Design review of a nanobody against HypA

The target is the hydrogenase maturation factor HypA from Ignavibacteriota.

Target sequence: MHELSVAQSIVEIIQQHVPRSEWERVAAVRLKIGAIAGVVPESLEFSFQAITAESTMSHARLEIESIPFRIHCHTCLTTAENEIGVAQCSSCGSTDTNIISGSELDVSEIEIADPEAVRP

Starting nanobody, numbered sequentially rather than by an antibody scheme: QVQLQESGGGLVQPGGSLRLSCAASGSTSSIYSMGWYRQDPGKGRELVALIYSDLLKFYAGSVKGRFTISRDNAKNTVYLEMSSLKPEDTAVYYCNAERRRGEDEQEDFWGQGTQVTVSS

Predicted starting complex, target first:
Amino acid sequence: MHELSVAQSIVEIIQQHVPRSEWERVAAVRLKIGAIAGVVPESLEFSFQAITAESTMSHARLEIESIPFRIHCHTCLTTAENEIGVAQCSSCGSTDTNIISGSELDVSEIEIADPEAVRP
Amino acid sequence: QVQLQESGGGLVQPGGSLRLSCAASGSTSSIYSMGWYRQDPGKGRELVALIYSDLLKFYAGSVKGRFTISRDNAKNTVYLEMSSLKPEDTAVYYCNAERRRGEDEQEDFWGQGTQVTVSS
């Protein structure tokens, strides 16, 4: 399961940056997921919740920022969002393009809860 | 050795903005993270924000959405952009740098602290 492996990688990133004594304070993990990254956000959220349920990170939630598929046309010299997976410029029809965004799969931010602010 | 030079604190009204700066000098190539903690009188230091060498950012929940940490690699300087300031943000703000040598050796360096006061 691809999303399960990604969820495991996210947990490892957190563990590399956050001391074990602070894991219960991880409130949210912000991700950038590109339109062509091959990851279904809902499946990733489910997988992450499943693997953290048995740990002190059980309250951590994912916050997913979707990154659109964008290309740069070397003929028009424009950058624009394009139909997913279509590298042909929608303005001039050129195939002389390159992908600018859409393949992201990154942990960008972690929110740490204040222990005094955490309440049932 | 790592030396930290802080600047940018002061007095501001609620809703106002400030920018804190922290410049690192010395043995900076092994710095793993830099950022800011704050301290109220009679309390321990509380995480505000950190930025890691891989650009992962950490925020305390109390400042998420209002504060932004950033890094200028050319100057070995981190910035904390503080907006929508509230009286409860009043504290001494300390720059921190964590140096990591090898897998298990961690060393923290601290600035002198800069006072931020938010009051009408």
């Amino acid at each position: 399961m691809h999303e399960l492996s990604v969820a495991q990688s996210i947990v490892e990133i957190i563990q590399q940056h956050v001391p074990r004594s602070e894991w219960e304070r991880v409130a949210a993990v912000r991700l950038k997921i590109g339109a062509i990254a091959g990851v279904v956000p809902e499946s990733l959220e489910f997988s992450f919740q499943a693997i953290t349920a048995e740990s002190t990170m059980s309250h951590a939630r994912l916050e997913i920022e979707s990154i659109p598929f964008r290309i740069h046309c070397h003929t028009c010299l424009t950058t624009a969002e394009n139909e997913i997976g279509v590298a042909q410029c929608s303005s001039c029809g050129s195939t002389d393009t390159n992908i600018i965004s859409g393949s992201e799969l990154d942990v960008s931010e972690i929110e740490i809860a204040d222990p005094e602010a955490v309440r049932p | 050795q790592v030396q930290l030079q802080e600047s940018g604190g002061g007095l501001v009204q609620p809703g106002g903005s400030l920018r804190l700066s922290c410049a690192a000098s010395g043995s900076t190539s092994s710095i793993y993270s830099m950022g800011w903690y704050r301290q109220d009188p009679g309390k321990g230091r509380e995480l505000v924000a950190l930025i890691y060498s891989d650009l992962l950012k950490f925020y305390a929940g109390s400042v998420k959405g209002r504060f932004t940490i950033s890094r200028d690699n050319a100057k070995n300087t981190v910035y904390l952009e503080m907006s929508s300031l509230k009286p409860e943000d009043t504290a001494v703000y300390y720059c921190n740098a964590e140096r990591r040598r090898g897998e298990d050796e961690q060393e923290d360096f601290w600035g002198q602290g800069t006072q931020v006061t938010v009051s009408s």

All structures and binding effects here are computed, and none has been tested by experiment.

Step 1 is p.Phe58Ile in the binder's CDR2, where phenylalanine lies against target His17, Val18, Ile110 and Ile112. The result is a large predicted gain, and the mutation is kept. Isoleucine touches only target Ile112, and binder Leu56 loses contact with target Ser108 and Glu109. The contacts do not explain the gain, though the ring may have been too bulky between the target's helix and strand.

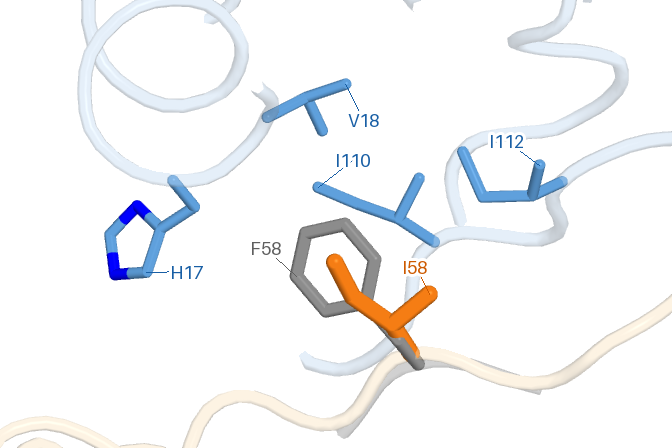
Mutation p.Phe58Ile, with the old side chain gray, the new one orange, and target His17, Val18, Ile110 and Ile112 blue. Here and below, any dashes link polar atoms that lie close in one sampled model; some don't hold up in repeat predictions, and the text doesn't count them.

Step 2, p.Gln106Ser, shortens a CDR3 residue that has no stable contact with the target. It is predicted to be neutral and is not retained. Serine also stays clear of HypA, which probably explains the indifference.

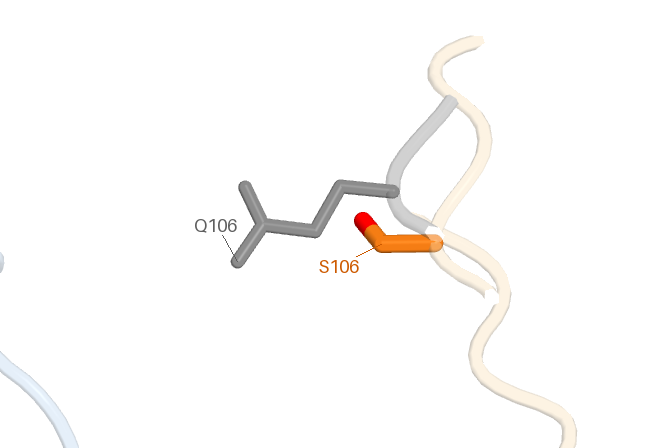
Mutation p.Gln106Ser, with no target residue close enough to show.

Step 3 is p.Tyr59Ile in CDR2. The tyrosine rests on target Glu109, while its backbone hydrogen bonds to the backbone of target Ile110 and Ile112. The variant ranks level with the best design so far, so tyrosine stays. Isoleucine preserves these interactions and also reaches target Glu111. The position seems to work through strand pairing, which needs no aromatic ring.

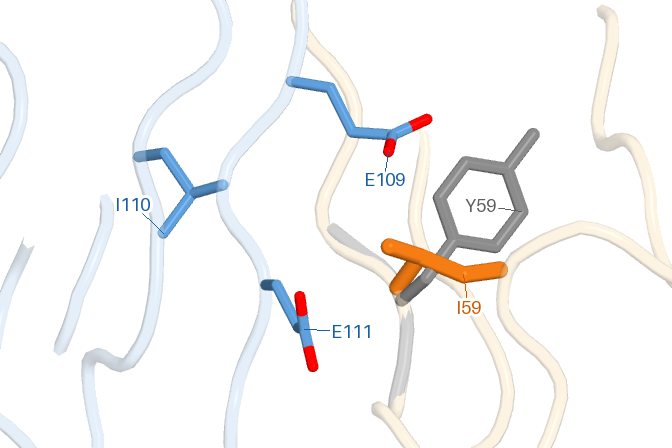
Mutation p.Tyr59Ile beside target Glu109, Ile110 and Glu111.

Step 4, p.Lys57Leu, alters a CDR2 residue whose backbone pairs with target Ser108 and Ile110. No appreciable change is predicted, and lysine remains. Leucine holds the pairing and adds contact with target Glu109, suggesting that neither this contact nor the lysine's charge is decisive.

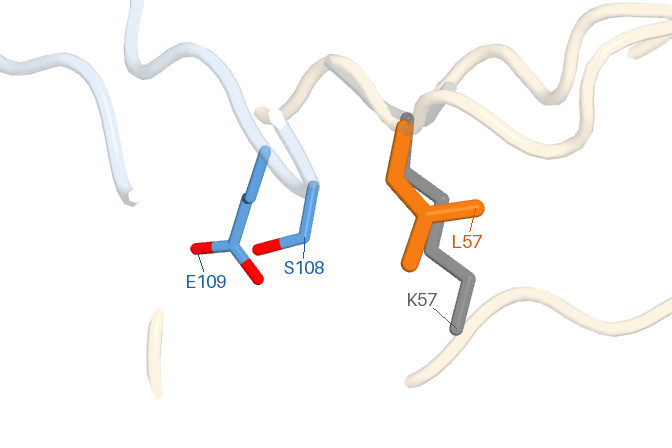
Mutation p.Lys57Leu beside target Ser108 and Glu109.

Step 5, p.Tyr59Phe, removes the hydroxyl from the tyrosine that touches target Glu109 and pairs with the target strand. Its computed effect is neutral, and it is set aside. Phenylalanine makes the same contacts, so the hydroxyl appears dispensable.

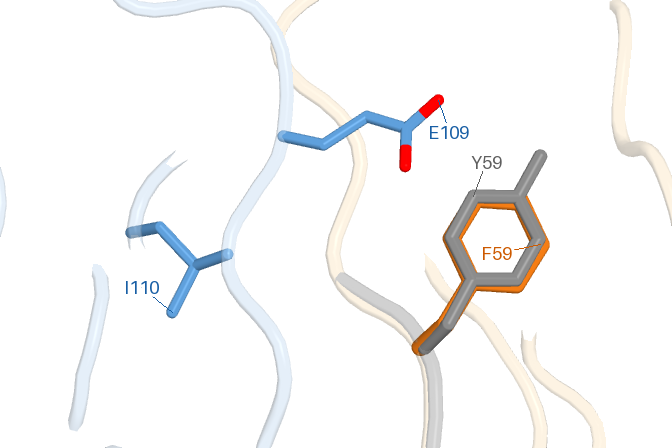
Mutation p.Tyr59Phe with target Glu109 and Ile110.

Step 6 makes the same exchange elsewhere in CDR2, p.Tyr52Phe. This tyrosine leans on target His17, at the end of a helix, and hydrogen bonds to its backbone. The mutation is predicted to improve binding and is carried forward. Phenylalanine gives up the hydrogen bond but stays against the histidine, which binder Ile58 now touches too. Closer nonpolar packing may be worth more here than a bond from a hydroxyl that must shed water to form it.

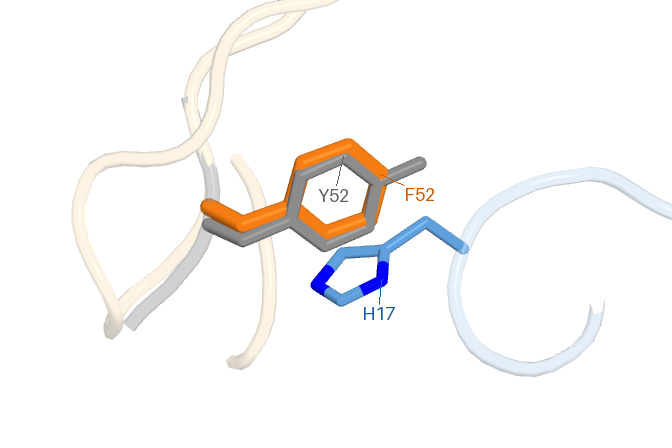
Mutation p.Tyr52Phe next to target His17.

Step 7, p.Tyr59Val, returns to the tyrosine lying over target Glu109. The design ranks about the same, and tyrosine is retained. Valine keeps that contact and the backbone bonds to target Ile110 and Ile112, again implying that the main chain does the work.

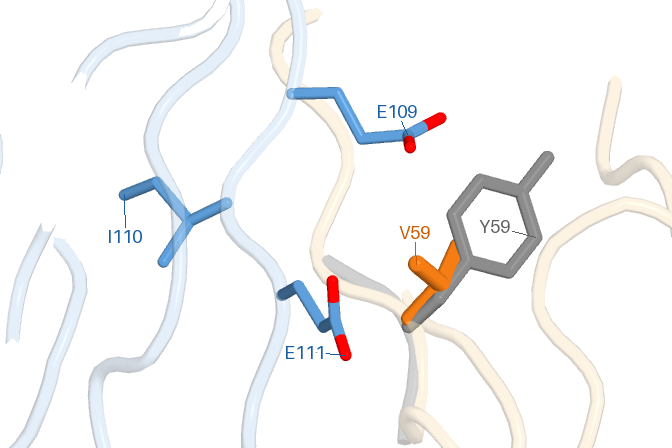
Mutation p.Tyr59Val with target Glu109, Ile110 and Glu111.

Step 8 is p.Lys57Trp, at the lysine held by backbone bonds to target Ser108 and Ile110. It brings a large predicted loss and is dropped. The bonds survive, tryptophan lies against target Ser108, and binder Ile58 gains contact with target Val18. These contacts offer no clear cause. Since leucine is tolerated, the bulk of the indole is a likelier problem than the missing charge.

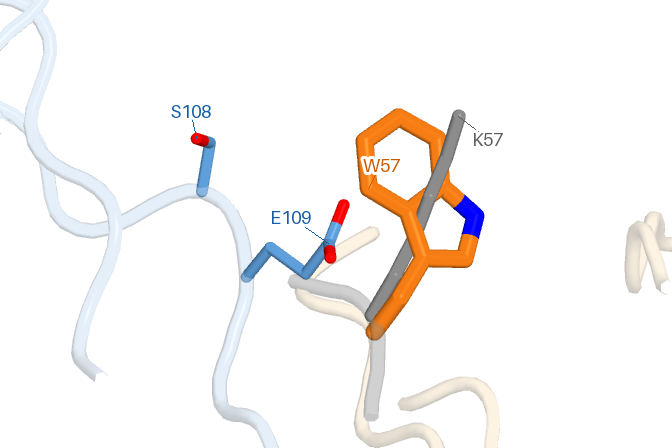
Mutation p.Lys57Trp near target Ser108 and Glu109.

Step 9 repeats p.Gln106Ser with binder Phe52 now present, the glutamine still making no lasting target contact. The prediction is again neutral, and glutamine stays. Serine finds no partner either, as expected for a position outside the interface.

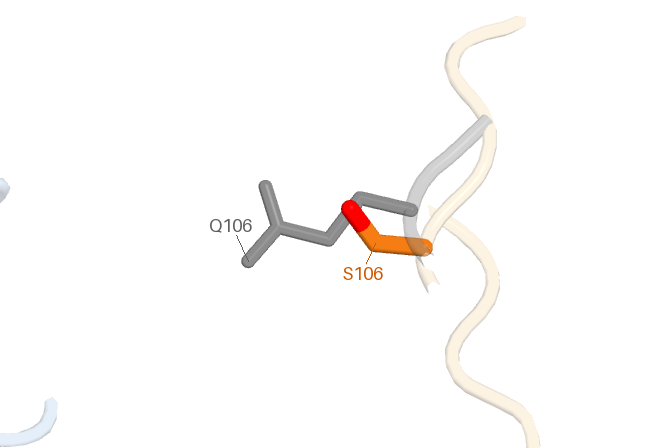
Mutation p.Gln106Ser, with no target residue within drawing range.

Step 10 is p.Leu56Phe in CDR2, where leucine nestles among target His17, Val107 and Ile110. It ranks far worse than the best design so far and is discarded. The ring keeps those neighbors and adds target Ile13 and Ser108, but binder Ile58 loses target His17. The larger, flat side chain probably disturbs the surrounding fit despite touching more of the target.

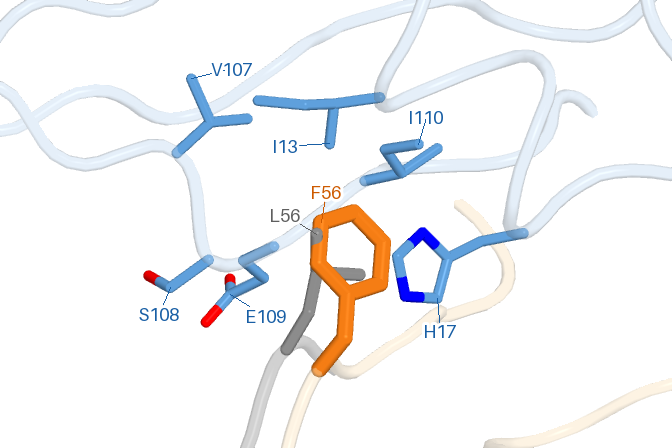
Mutation p.Leu56Phe among target Ile13, His17 and Val107 through Ile110.

Step 11 retries p.Lys57Leu on the Phe52 binder, where lysine still pairs with target Ser108 and Ile110. The ranking is essentially unchanged, so lysine remains. Leucine makes only the backbone bonds this time, which appear to be this position's main contribution.

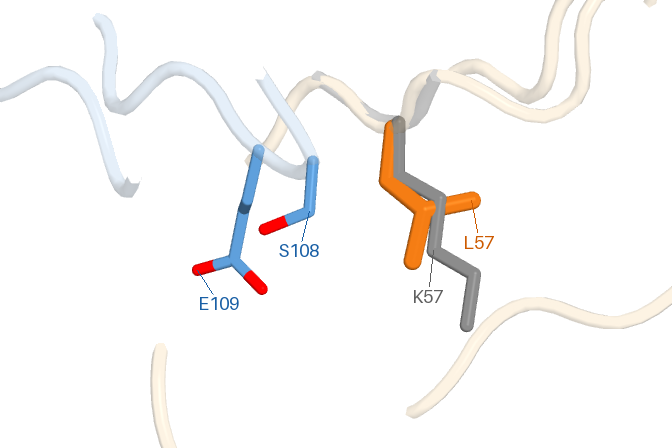
Mutation p.Lys57Leu with target Ser108 and Glu109.

Step 12, p.Asp108Tyr, replaces a CDR3 aspartate that has no persistent target contact. It is computed to be favorable and joins the design. Tyrosine lies against Arg119 and Pro120 in the target's C-terminal tail. Binder Ser33 gains a hydrogen bond to target Arg119, and the binder's framework residues Tyr37 and Leu47 meet target Val118 and Pro115, respectively. An aromatic face suits both arginine and proline, and may help settle the tail against the nanobody.

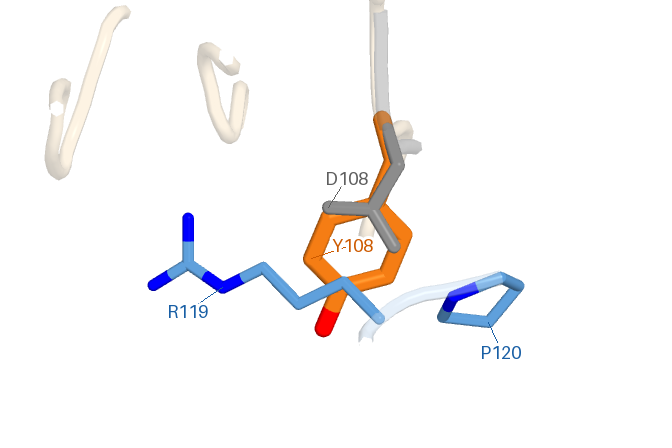
Mutation p.Asp108Tyr beside target Arg119 and Pro120.

Step 13 applies p.Leu56Phe to this updated design, in which leucine still touches target His17, Val107 and Ile110. The mutation is predicted to be strongly deleterious and is rejected. Phenylalanine additionally reaches target Ile13, Ser108 and Glu109, but binder Ile58 again loses target His17, and binder Asn96 and Glu98 lose a hydrogen bond and a packing contact, respectively, with target Arg119. The repetition supports the inference that a ring crowds this site.

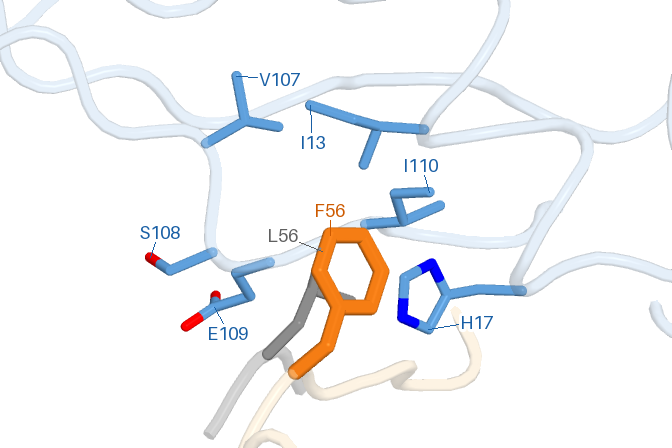
Mutation p.Leu56Phe with target Ile13, His17 and Val107 through Ile110.

Step 14, p.Leu55Arg, puts a charge on a CDR2 residue that only grazes target Ser108. Neither gain nor loss is predicted, and leucine stays. Arginine is just as peripheral, so its charge probably remains in solvent.

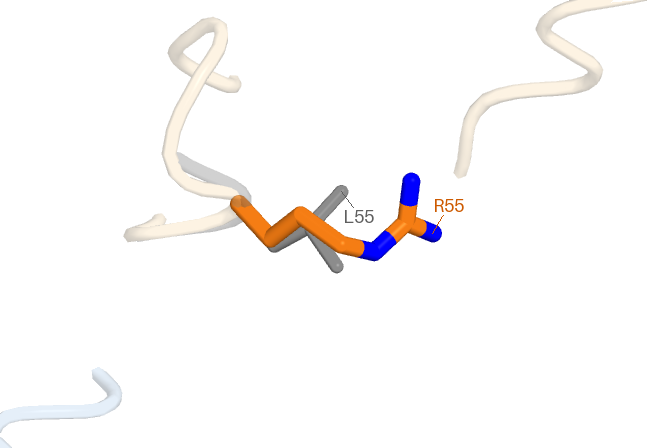
Mutation p.Leu55Arg, with no target residue near enough to draw.

Step 15 is p.Ile58Ser, at the isoleucine now touching target His17 and Ile112. It is predicted to impair binding and is not adopted. Serine contacts target Ile110 instead. Binder Leu47, Asp54 and Ser62 gain interactions with target Ile112, His17 and Asp114, respectively, while binder Ser33 loses its bond to target Arg119 and binder Tyr37 leaves target Val118 and Arg119. Serine is likely too small and polar for this hydrophobic patch.

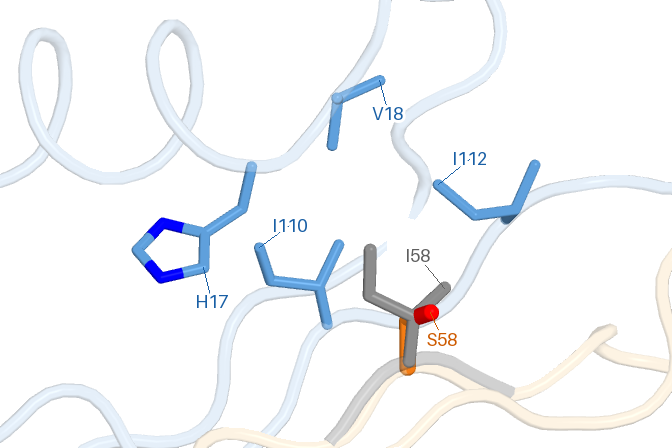
Mutation p.Ile58Ser among target His17, Val18, Ile110 and Ile112.

Step 16, p.Leu56Met, exchanges the leucine set against target His17, Val107 and Ile110 for a longer, unbranched side chain. The variant ranks worse, and leucine is kept. Methionine retains those contacts and adds target Glu109, while binder Tyr37 trades its contact with target Val118 for a hydrogen bond to target Arg119. Hydrophobicity alone seems insufficient here, with leucine's compact shape fitting better.

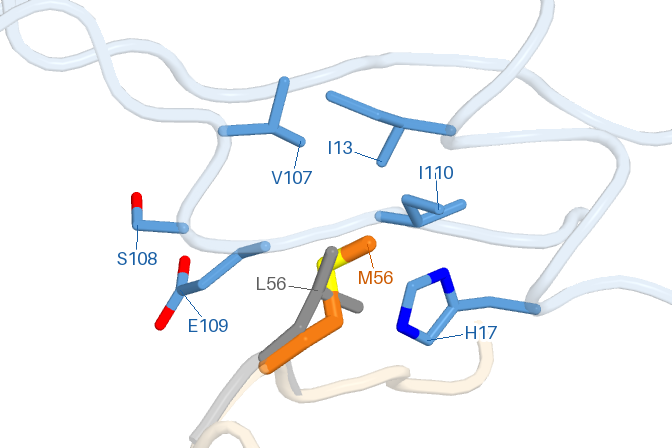
Mutation p.Leu56Met among target Ile13, His17 and Val107 through Ile110.

The best design overall is p.Tyr52Phe/p.Phe58Ile/p.Asp108Tyr. It ranks far better than the starting nanobody, and its interface is predicted with confidence.

Final sequence: QVQLQESGGGLVQPGGSLRLSCAASGSTSSIYSMGWYRQDPGKGRELVALIFSDLLKIYAGSVKGRFTISRDNAKNTVYLEMSSLKPEDTAVYYCNAERRRGEDEQEYFWGQGTQVTVSS

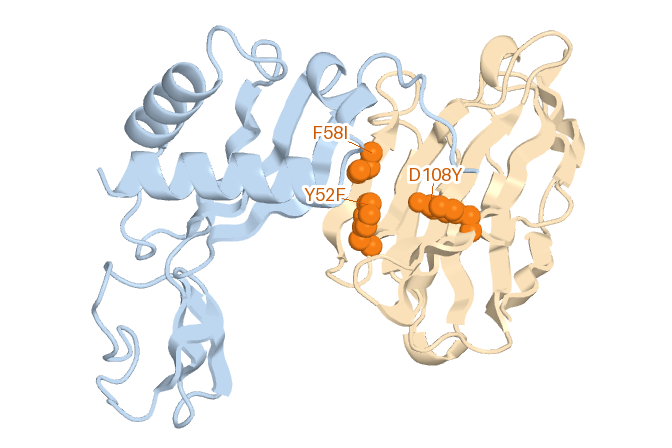
The final complex, with HypA pale blue, the nanobody pale orange, and the side chains that differ from the start as orange spheres.

The predictions favor a binder that pairs its backbone at positions 57, 59 and 61 with the target strand from Ser108 to Ile112, and surrounds target His17 with well-fitted nonpolar side chains. On the binder, that means leucine at 56, isoleucine at 58 and phenylalanine in preference to tyrosine at 52. They also favor tyrosine over aspartate at binder position 108, where it helps hold the target's tail around Arg119 alongside binder Ser33, Tyr37, Asn96, Glu98 and Trp110. Binder Lys64 forms modeled salt bridges with target Glu63 and Glu111, though no step tests their value.

Binder position 59 accepts isoleucine, valine or phenylalanine, 57 accepts leucine, 55 arginine and 106 serine, all without predicted benefit. The models disfavor phenylalanine or methionine at 56, tryptophan at 57, and either phenylalanine or serine at 58. Along this part of HypA, they reward the fit of a side chain more than how much of the target it touches.